The target was 8-oxo-dGTP diphosphatase from Bacillota.

Target sequence: MKNIYVVGAALIEDGKLLVTKRNSDRILGDLWEFPGGKIEQGELPQESLKRELKEEFNDEIIVGEKVTETASYEYEFGTVHLTVYYAKFLSKNFDLIAHSEVKWIDPAEVSKLTWAPADIPAAKVISKTNLNGVKFDAVD

Starting minibinder sequence: NNPNDPEIVALANEAAALTDKYLEKGNLRKVKGILVLMGFSKEKAKLMLYGYERSRDTEEFLDFLREYMKEYVSIETVRKVVKFAQ

Every structure and binding effect described here was predicted by computation, not measured.

## Mutant 1: Arg54→Tyr

The first change was Arg54→Tyr, in the binder's third helix. The arginine formed salt bridges with the target's Glu33 and Asp119, hydrogen-bonded to its Phe34 backbone and touched its Leu82, while lying near its like-charged Arg22.

This mutant was predicted to engage the target less strongly than the starting design, which remained the running best. It could not be placed reliably on the target, but a neutral ring presumably made a poor partner for those acidic residues.

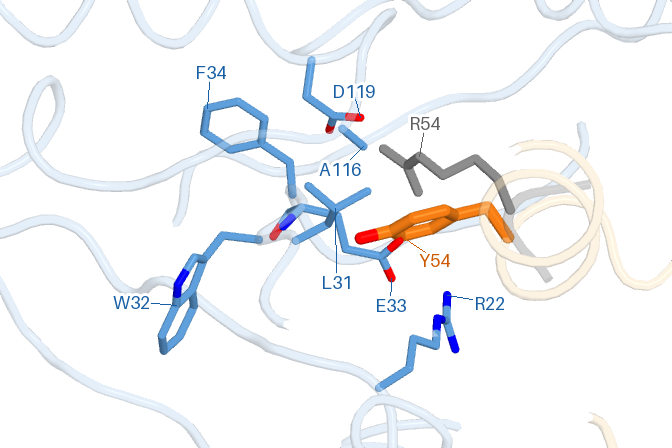
Arg54→Tyr laid onto the earlier design's pose, with the old side chain gray, the new one orange, and target residues including Glu33, Phe34 and Asp119 blue. Throughout, dashed lines are the polar contacts of just the one model drawn; the text goes by what most predictions agree on, which may be fewer bonds.

## Mutant 2: Arg54→Val

Arg54→Val put a short, branched side chain in place of the same salt-bridging arginine.

When binding was modelled, the change hurt, and it was dropped. The mutant's placement was again uncertain, though valine's lack of both charge and reach offered a likely explanation.

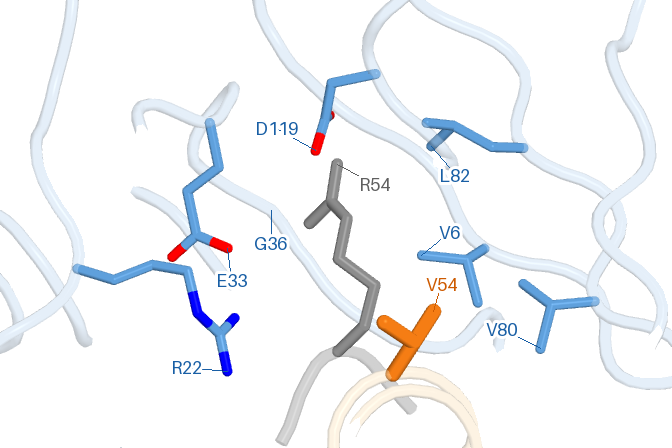
Arg54→Val, with target residues including Glu33, Leu82 and Asp119.

## Mutant 3: Arg29→Lys

Over in the binder's second helix, Arg29→Lys changed a residue that rested against the target's Ile27.

The mutant was predicted to bind about as well as the running best, so arginine stayed. Lysine kept the contact, which suggested that either side chain's hydrocarbon stem could serve this nonpolar neighbour.

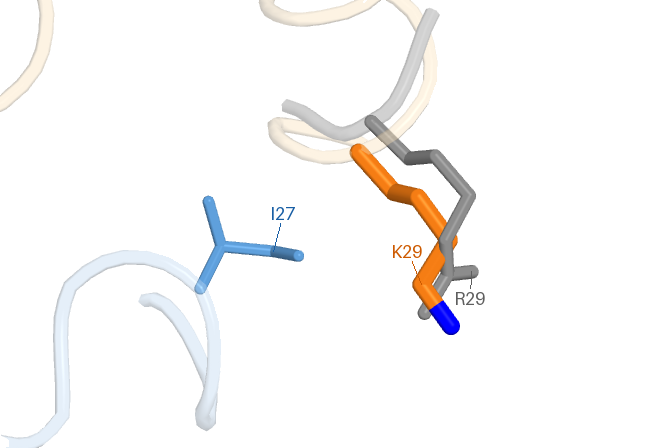
Arg29→Lys beside the target's Ile27.

## Mutant 4: Leu49→Val

Back in the third helix, Leu49→Val shortened a binder residue that only grazed the target's Leu28.

The predicted complex was much looser than with the running best, and the change was discarded. No reliable pose emerged, and so slight a contact did not explain the loss. Perhaps leucine supported the binder's own fold in a way that valine, smaller and less suited to helices, could not.

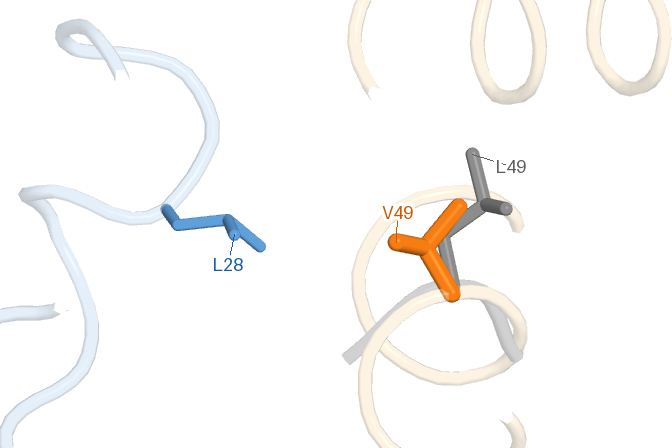
Leu49→Val, with the target's Leu28.

## Mutant 5: Tyr50→Ile

One position along came Tyr50→Ile. The binder's tyrosine lay against the target's Leu28, Leu31 and Ala116.

This mutant bound far better, according to the prediction, and became the running best. Isoleucine itself packed only against the target's Leu31, but contacts appeared elsewhere: binder Leu28 met target Asp25, binder Ser55 met target Phe77, and binder Arg56 formed a salt bridge with target Glu33. Binder Arg54 also no longer sat near the target's Arg22. A compact hydrophobic side chain may have suited this leucine patch and let the whole binder settle more comfortably.

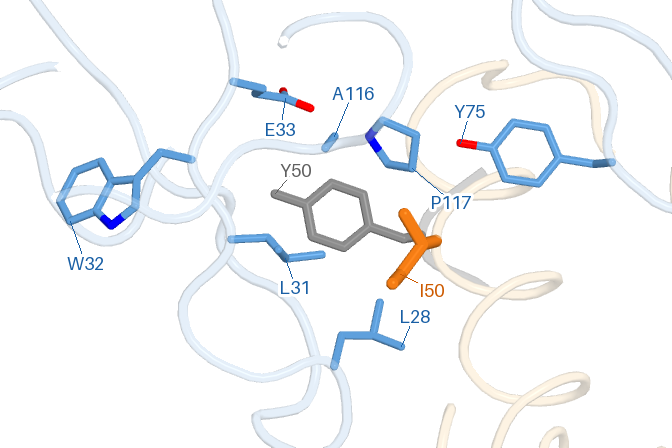
Tyr50→Ile among target residues including Leu28, Leu31 and Ala116.

## Mutant 6: Lys46→Tyr

With Ile50 now in the binder, Lys46→Tyr replaced a third-helix lysine that leaned on the target's Leu28.

In the model, this mutant engaged the target about as strongly as the running best did, and it was not kept. Tyrosine held the contact and added a hydrogen bond to that leucine's backbone, while binder Glu53 also touched the leucine. The new bond may merely have replaced one with water.

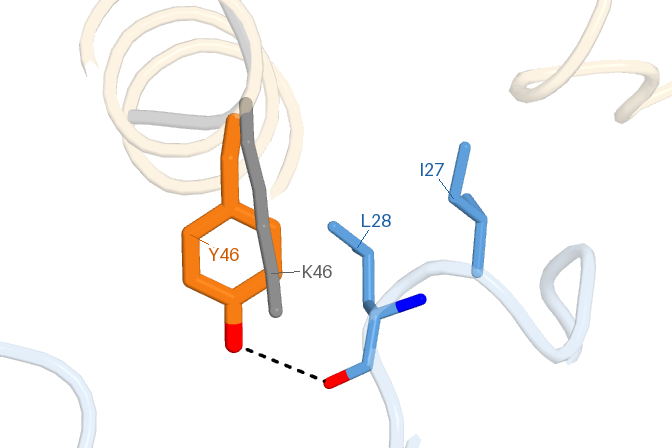
Lys46→Tyr, with the target's Ile27 and Leu28.

## Mutant 7: Asp57→Met

Asp57→Met fell in the loop after the binder's third helix. The aspartate touched the target's Ile4 and formed a salt bridge with its Lys38.

The change neither helped nor hurt computed binding, so aspartate stayed. Methionine gave up the salt bridge and spread across the target's Lys2, Ile4, Phe77 and Gly78. Among other shifts, binder Phe40 and Lys44 lost their packing against target Glu76. The gains and losses plausibly cancelled.

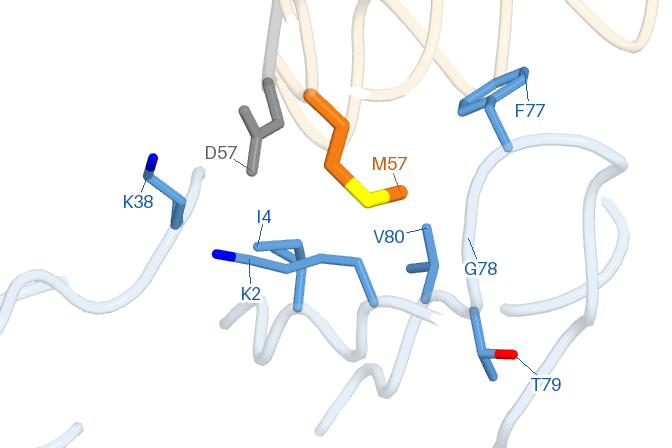
Asp57→Met, with target residues including Lys2, Ile4, Lys38 and Phe77.

## Mutant 8: Glu60→Val

In the binder's fourth helix, Glu60→Val replaced a glutamate that lay against the target's Lys2 and Ile4 and paired with the lysine's charge.

The mutant was predicted to bind far better, and it took over as the running best. Valine still touched both residues and also reached the target's Phe77, while binder Glu53 gained a salt bridge with target Arg22. Covering the target's Ile4 and Phe77 with a nonpolar group was probably worth more than the original charge pair.

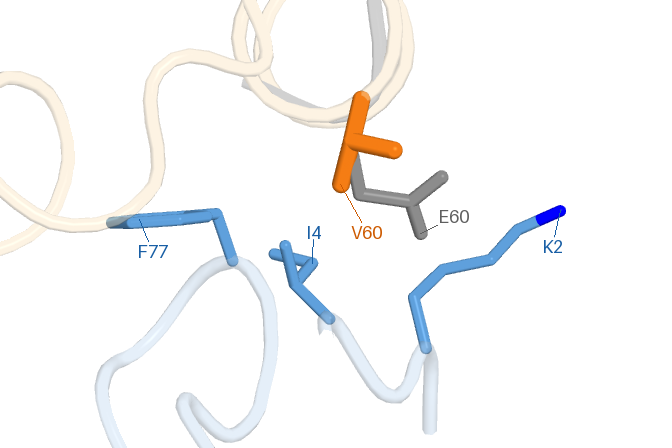
Glu60→Val, with the target's Lys2, Ile4 and Phe77.

## Mutant 9: Phe64→Tyr

On the binder carrying Ile50 and Val60, Phe64→Tyr added a hydroxyl to a fourth-helix ring that contacted the target's Glu76 and Phe77.

The modelled complex was likely no tighter or looser than with the running best, and phenylalanine remained. Tyrosine preserved the packing and hydrogen-bonded to the target's Glu76. The shared ring seemed sufficient, with the hydroxyl perhaps just repaying the cost of shedding water.

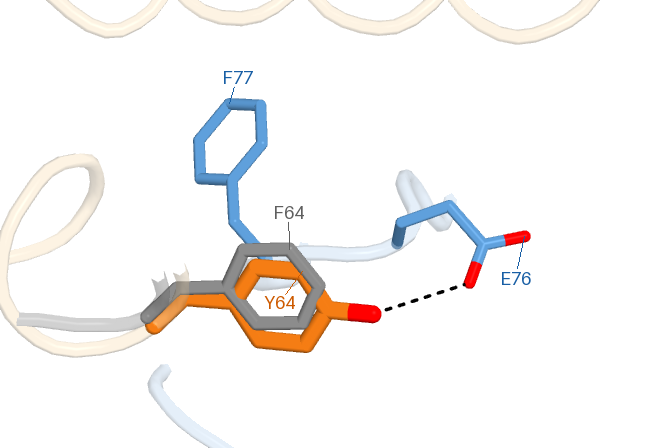
Phe64→Tyr beside the target's Glu76 and Phe77.

## Mutant 10: Asp57→Gly

Asp57→Gly removed the binder loop side chain that formed a salt bridge with the target's Lys38.

The mutant bound about equally, by prediction, and was set aside. Glycine only brushed the target's Ile4, and the bridge between binder Glu53 and target Arg22 disappeared too. Together with the methionine result, this suggested that pairing with the target's Lys38 contributed little overall.

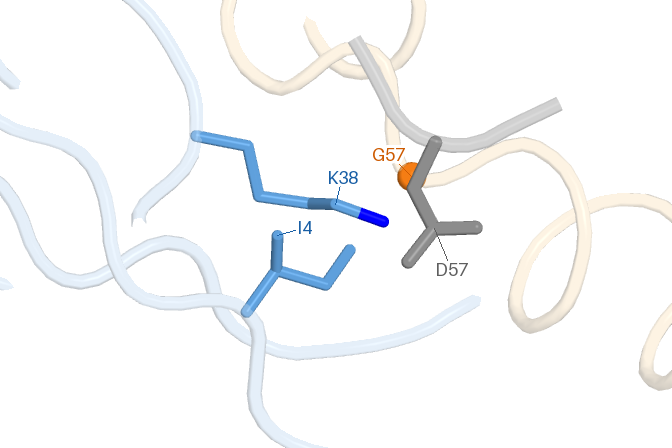
Asp57→Gly, with the target's Ile4 and Lys38.

## Mutant 11: Arg56→Tyr

Next door in the binder's loop came Arg56→Tyr. The arginine bridged to the target's Glu33 and Glu56, hydrogen-bonded to its Gly36 backbone, and touched its Gly37 and like-charged Arg22.

This mutant was expected to engage the target about as strongly as the running best did, so arginine stayed. Tyrosine kept the backbone bond and lay against the target's Val6, Gly36 and Gly37. That packing, along with relief from charge repulsion, may have offset the lost salt bridges.

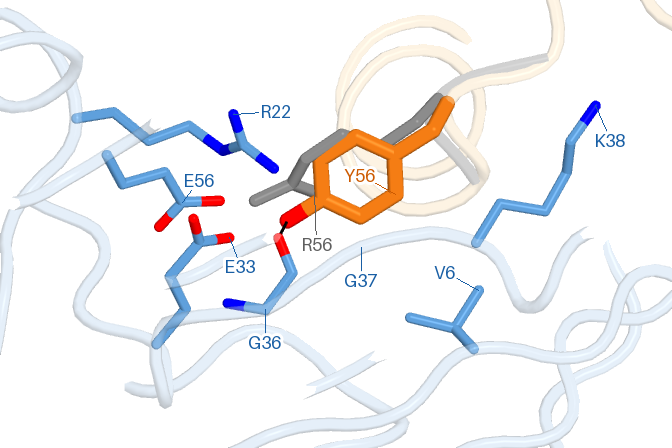
Arg56→Tyr, with target residues including Val6, Arg22, Glu33, Gly36 and Glu56.

## Mutant 12: Arg54→Leu

Arg54→Leu revisited the binder arginine that still paired with the target's Glu33 and Asp119 and bonded to its Phe34 backbone.

The change hurt predicted binding and was not carried forward. Leucine touched the target's Val80 but made none of those polar interactions. As with tyrosine and valine, the likely problem was taking a long, positive side chain away from an acidic site.

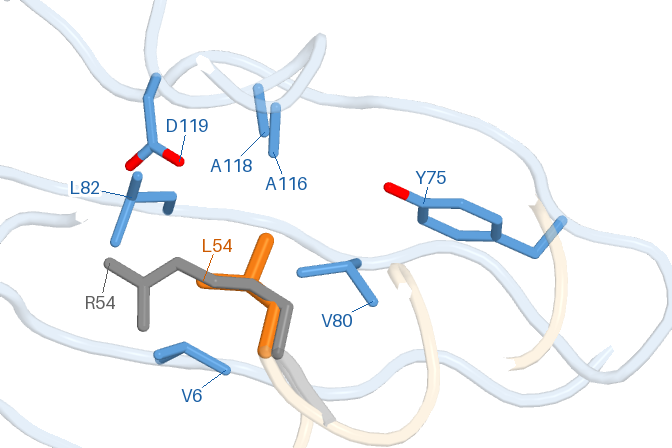
Arg54→Leu, with target residues including Val80, Leu82 and Asp119.

## Mutant 13: Lys32→Leu

In the binder's second helix, Lys32→Leu changed another residue resting on the target's Ile27.

The mutant was computed to bind about as well, leaving the running best unchanged. Leucine made the same contact, while binder Lys46 and Arg56 lost some packing. Lysine's stem apparently already supplied what this spot could use.

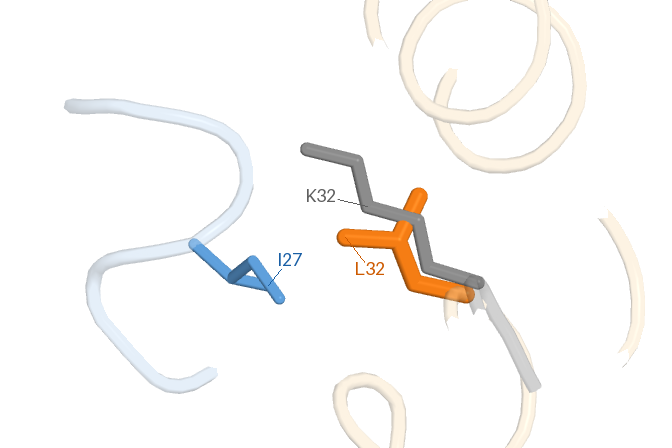
Lys32→Leu beside the target's Ile27.

## Mutant 14: Ile50→Trp

Ile50→Trp put a large ring where the binder's isoleucine now touched the target's Leu28 and Leu31.

The predicted complex was likely looser than with the running best, so isoleucine stayed. Tryptophan touched both leucines and even hydrogen-bonded to the backbone of target Leu28, so the contacts alone did not explain the result. Like the original tyrosine, it may have been too bulky for the binder to sit well.

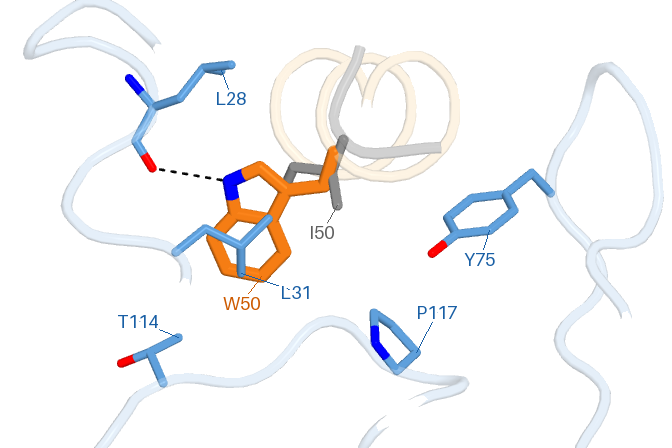
Ile50→Trp, with target residues including Leu28, Leu31 and Pro117.

## Mutant 15: Leu28→Asn

Leu28→Asn changed the binder's own Leu28, in its second helix. This residue touched the target's Asp25 and Leu28, and its backbone hydrogen-bonded to that aspartate.

The mutant bound about equally in the model and was not adopted. Asparagine kept the backbone bond and added a side-chain bond to the target's Asp25, but lost touch with the target's leucine, and some contacts elsewhere fell away. The polar gain seemed to balance those losses.

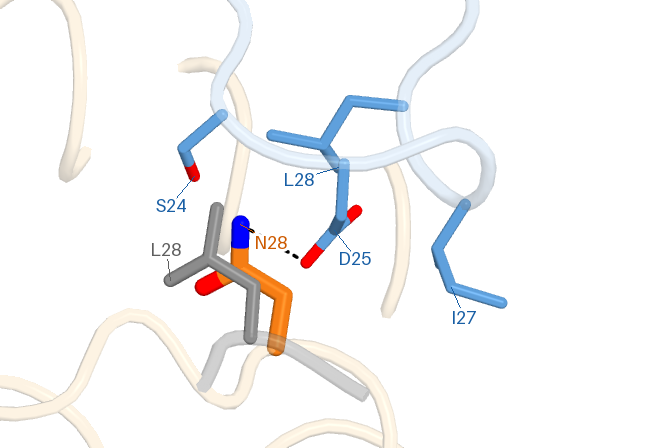
Binder Leu28→Asn, with the target's Ser24, Asp25, Ile27 and Leu28.

## Mutant 16: Ile50→Ala

Ile50→Ala trimmed the binder side chain lying against the target's Leu28 and Leu31 to a methyl group.

This mutant was predicted to engage the target less strongly than the running best did, and it was dropped. Alanine scarcely reached either leucine, and binder Arg29 lost its contact with target Ile27. Alongside the aromatic results, this pointed to a patch best filled by a medium-sized side chain.

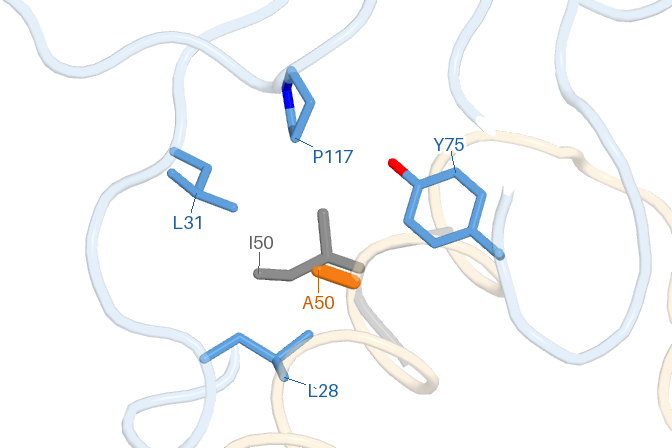
Ile50→Ala, with the target's Leu28, Leu31, Tyr75 and Pro117.

## Mutant 17: Glu53→Leu

In the binder's third helix, Glu53→Leu replaced a glutamate that formed a salt bridge with the target's Arg22 and touched its Leu28.

The change neither helped nor hurt modelled binding, and glutamate remained. Leucine kept the packing without the salt bridge, so either that pairing was worth little or the more hydrophobic contact made up for it.

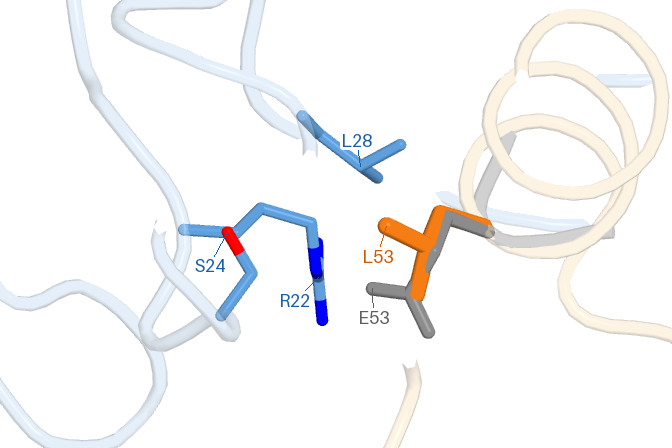
Glu53→Leu, with the target's Arg22, Ser24 and Leu28.

## What the predictions favored

The best design overall was mutant 8, which carried Tyr50→Ile and Glu60→Val and was predicted to bind far better than the start.

Final sequence: NNPNDPEIVALANEAAALTDKYLEKGNLRKVKGILVLMGFSKEKAKLMLIGYERSRDTEVFLDFLREYMKEYVSIETVRKVVKFAQ

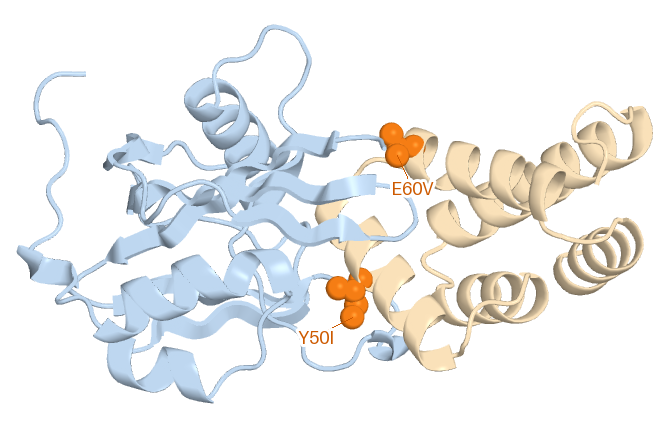
The whole final complex, with the target pale blue, the binder pale orange, and the side chains that differ from the start as orange spheres.

So what did this target want? At binder position 54, the predictions favored arginine, reaching the target's Glu33 and Asp119. At position 50 they favored a medium-sized hydrophobic side chain, isoleucine, against the target's Leu28 and Leu31. At position 60 they favored nonpolar valine over glutamate beside the target's Ile4 and Phe77, even at the cost of a salt bridge.

Binder positions 28, 29, 32, 46, 53, 56, 57 and 64 tolerated the changes tried, and extra hydrogen bonds there brought no predicted gain. Other contacts, including binder Leu47 against the target's Tyr73 and Tyr75 and binder Phe61 against its Phe77, went untested.

For predicted binding, the things to avoid in the binder were an uncharged replacement for Arg54, an aromatic ring or a tiny side chain at position 50, a return to glutamate at 60, and valine in place of Leu49, a residue that mattered even though it hardly met the target.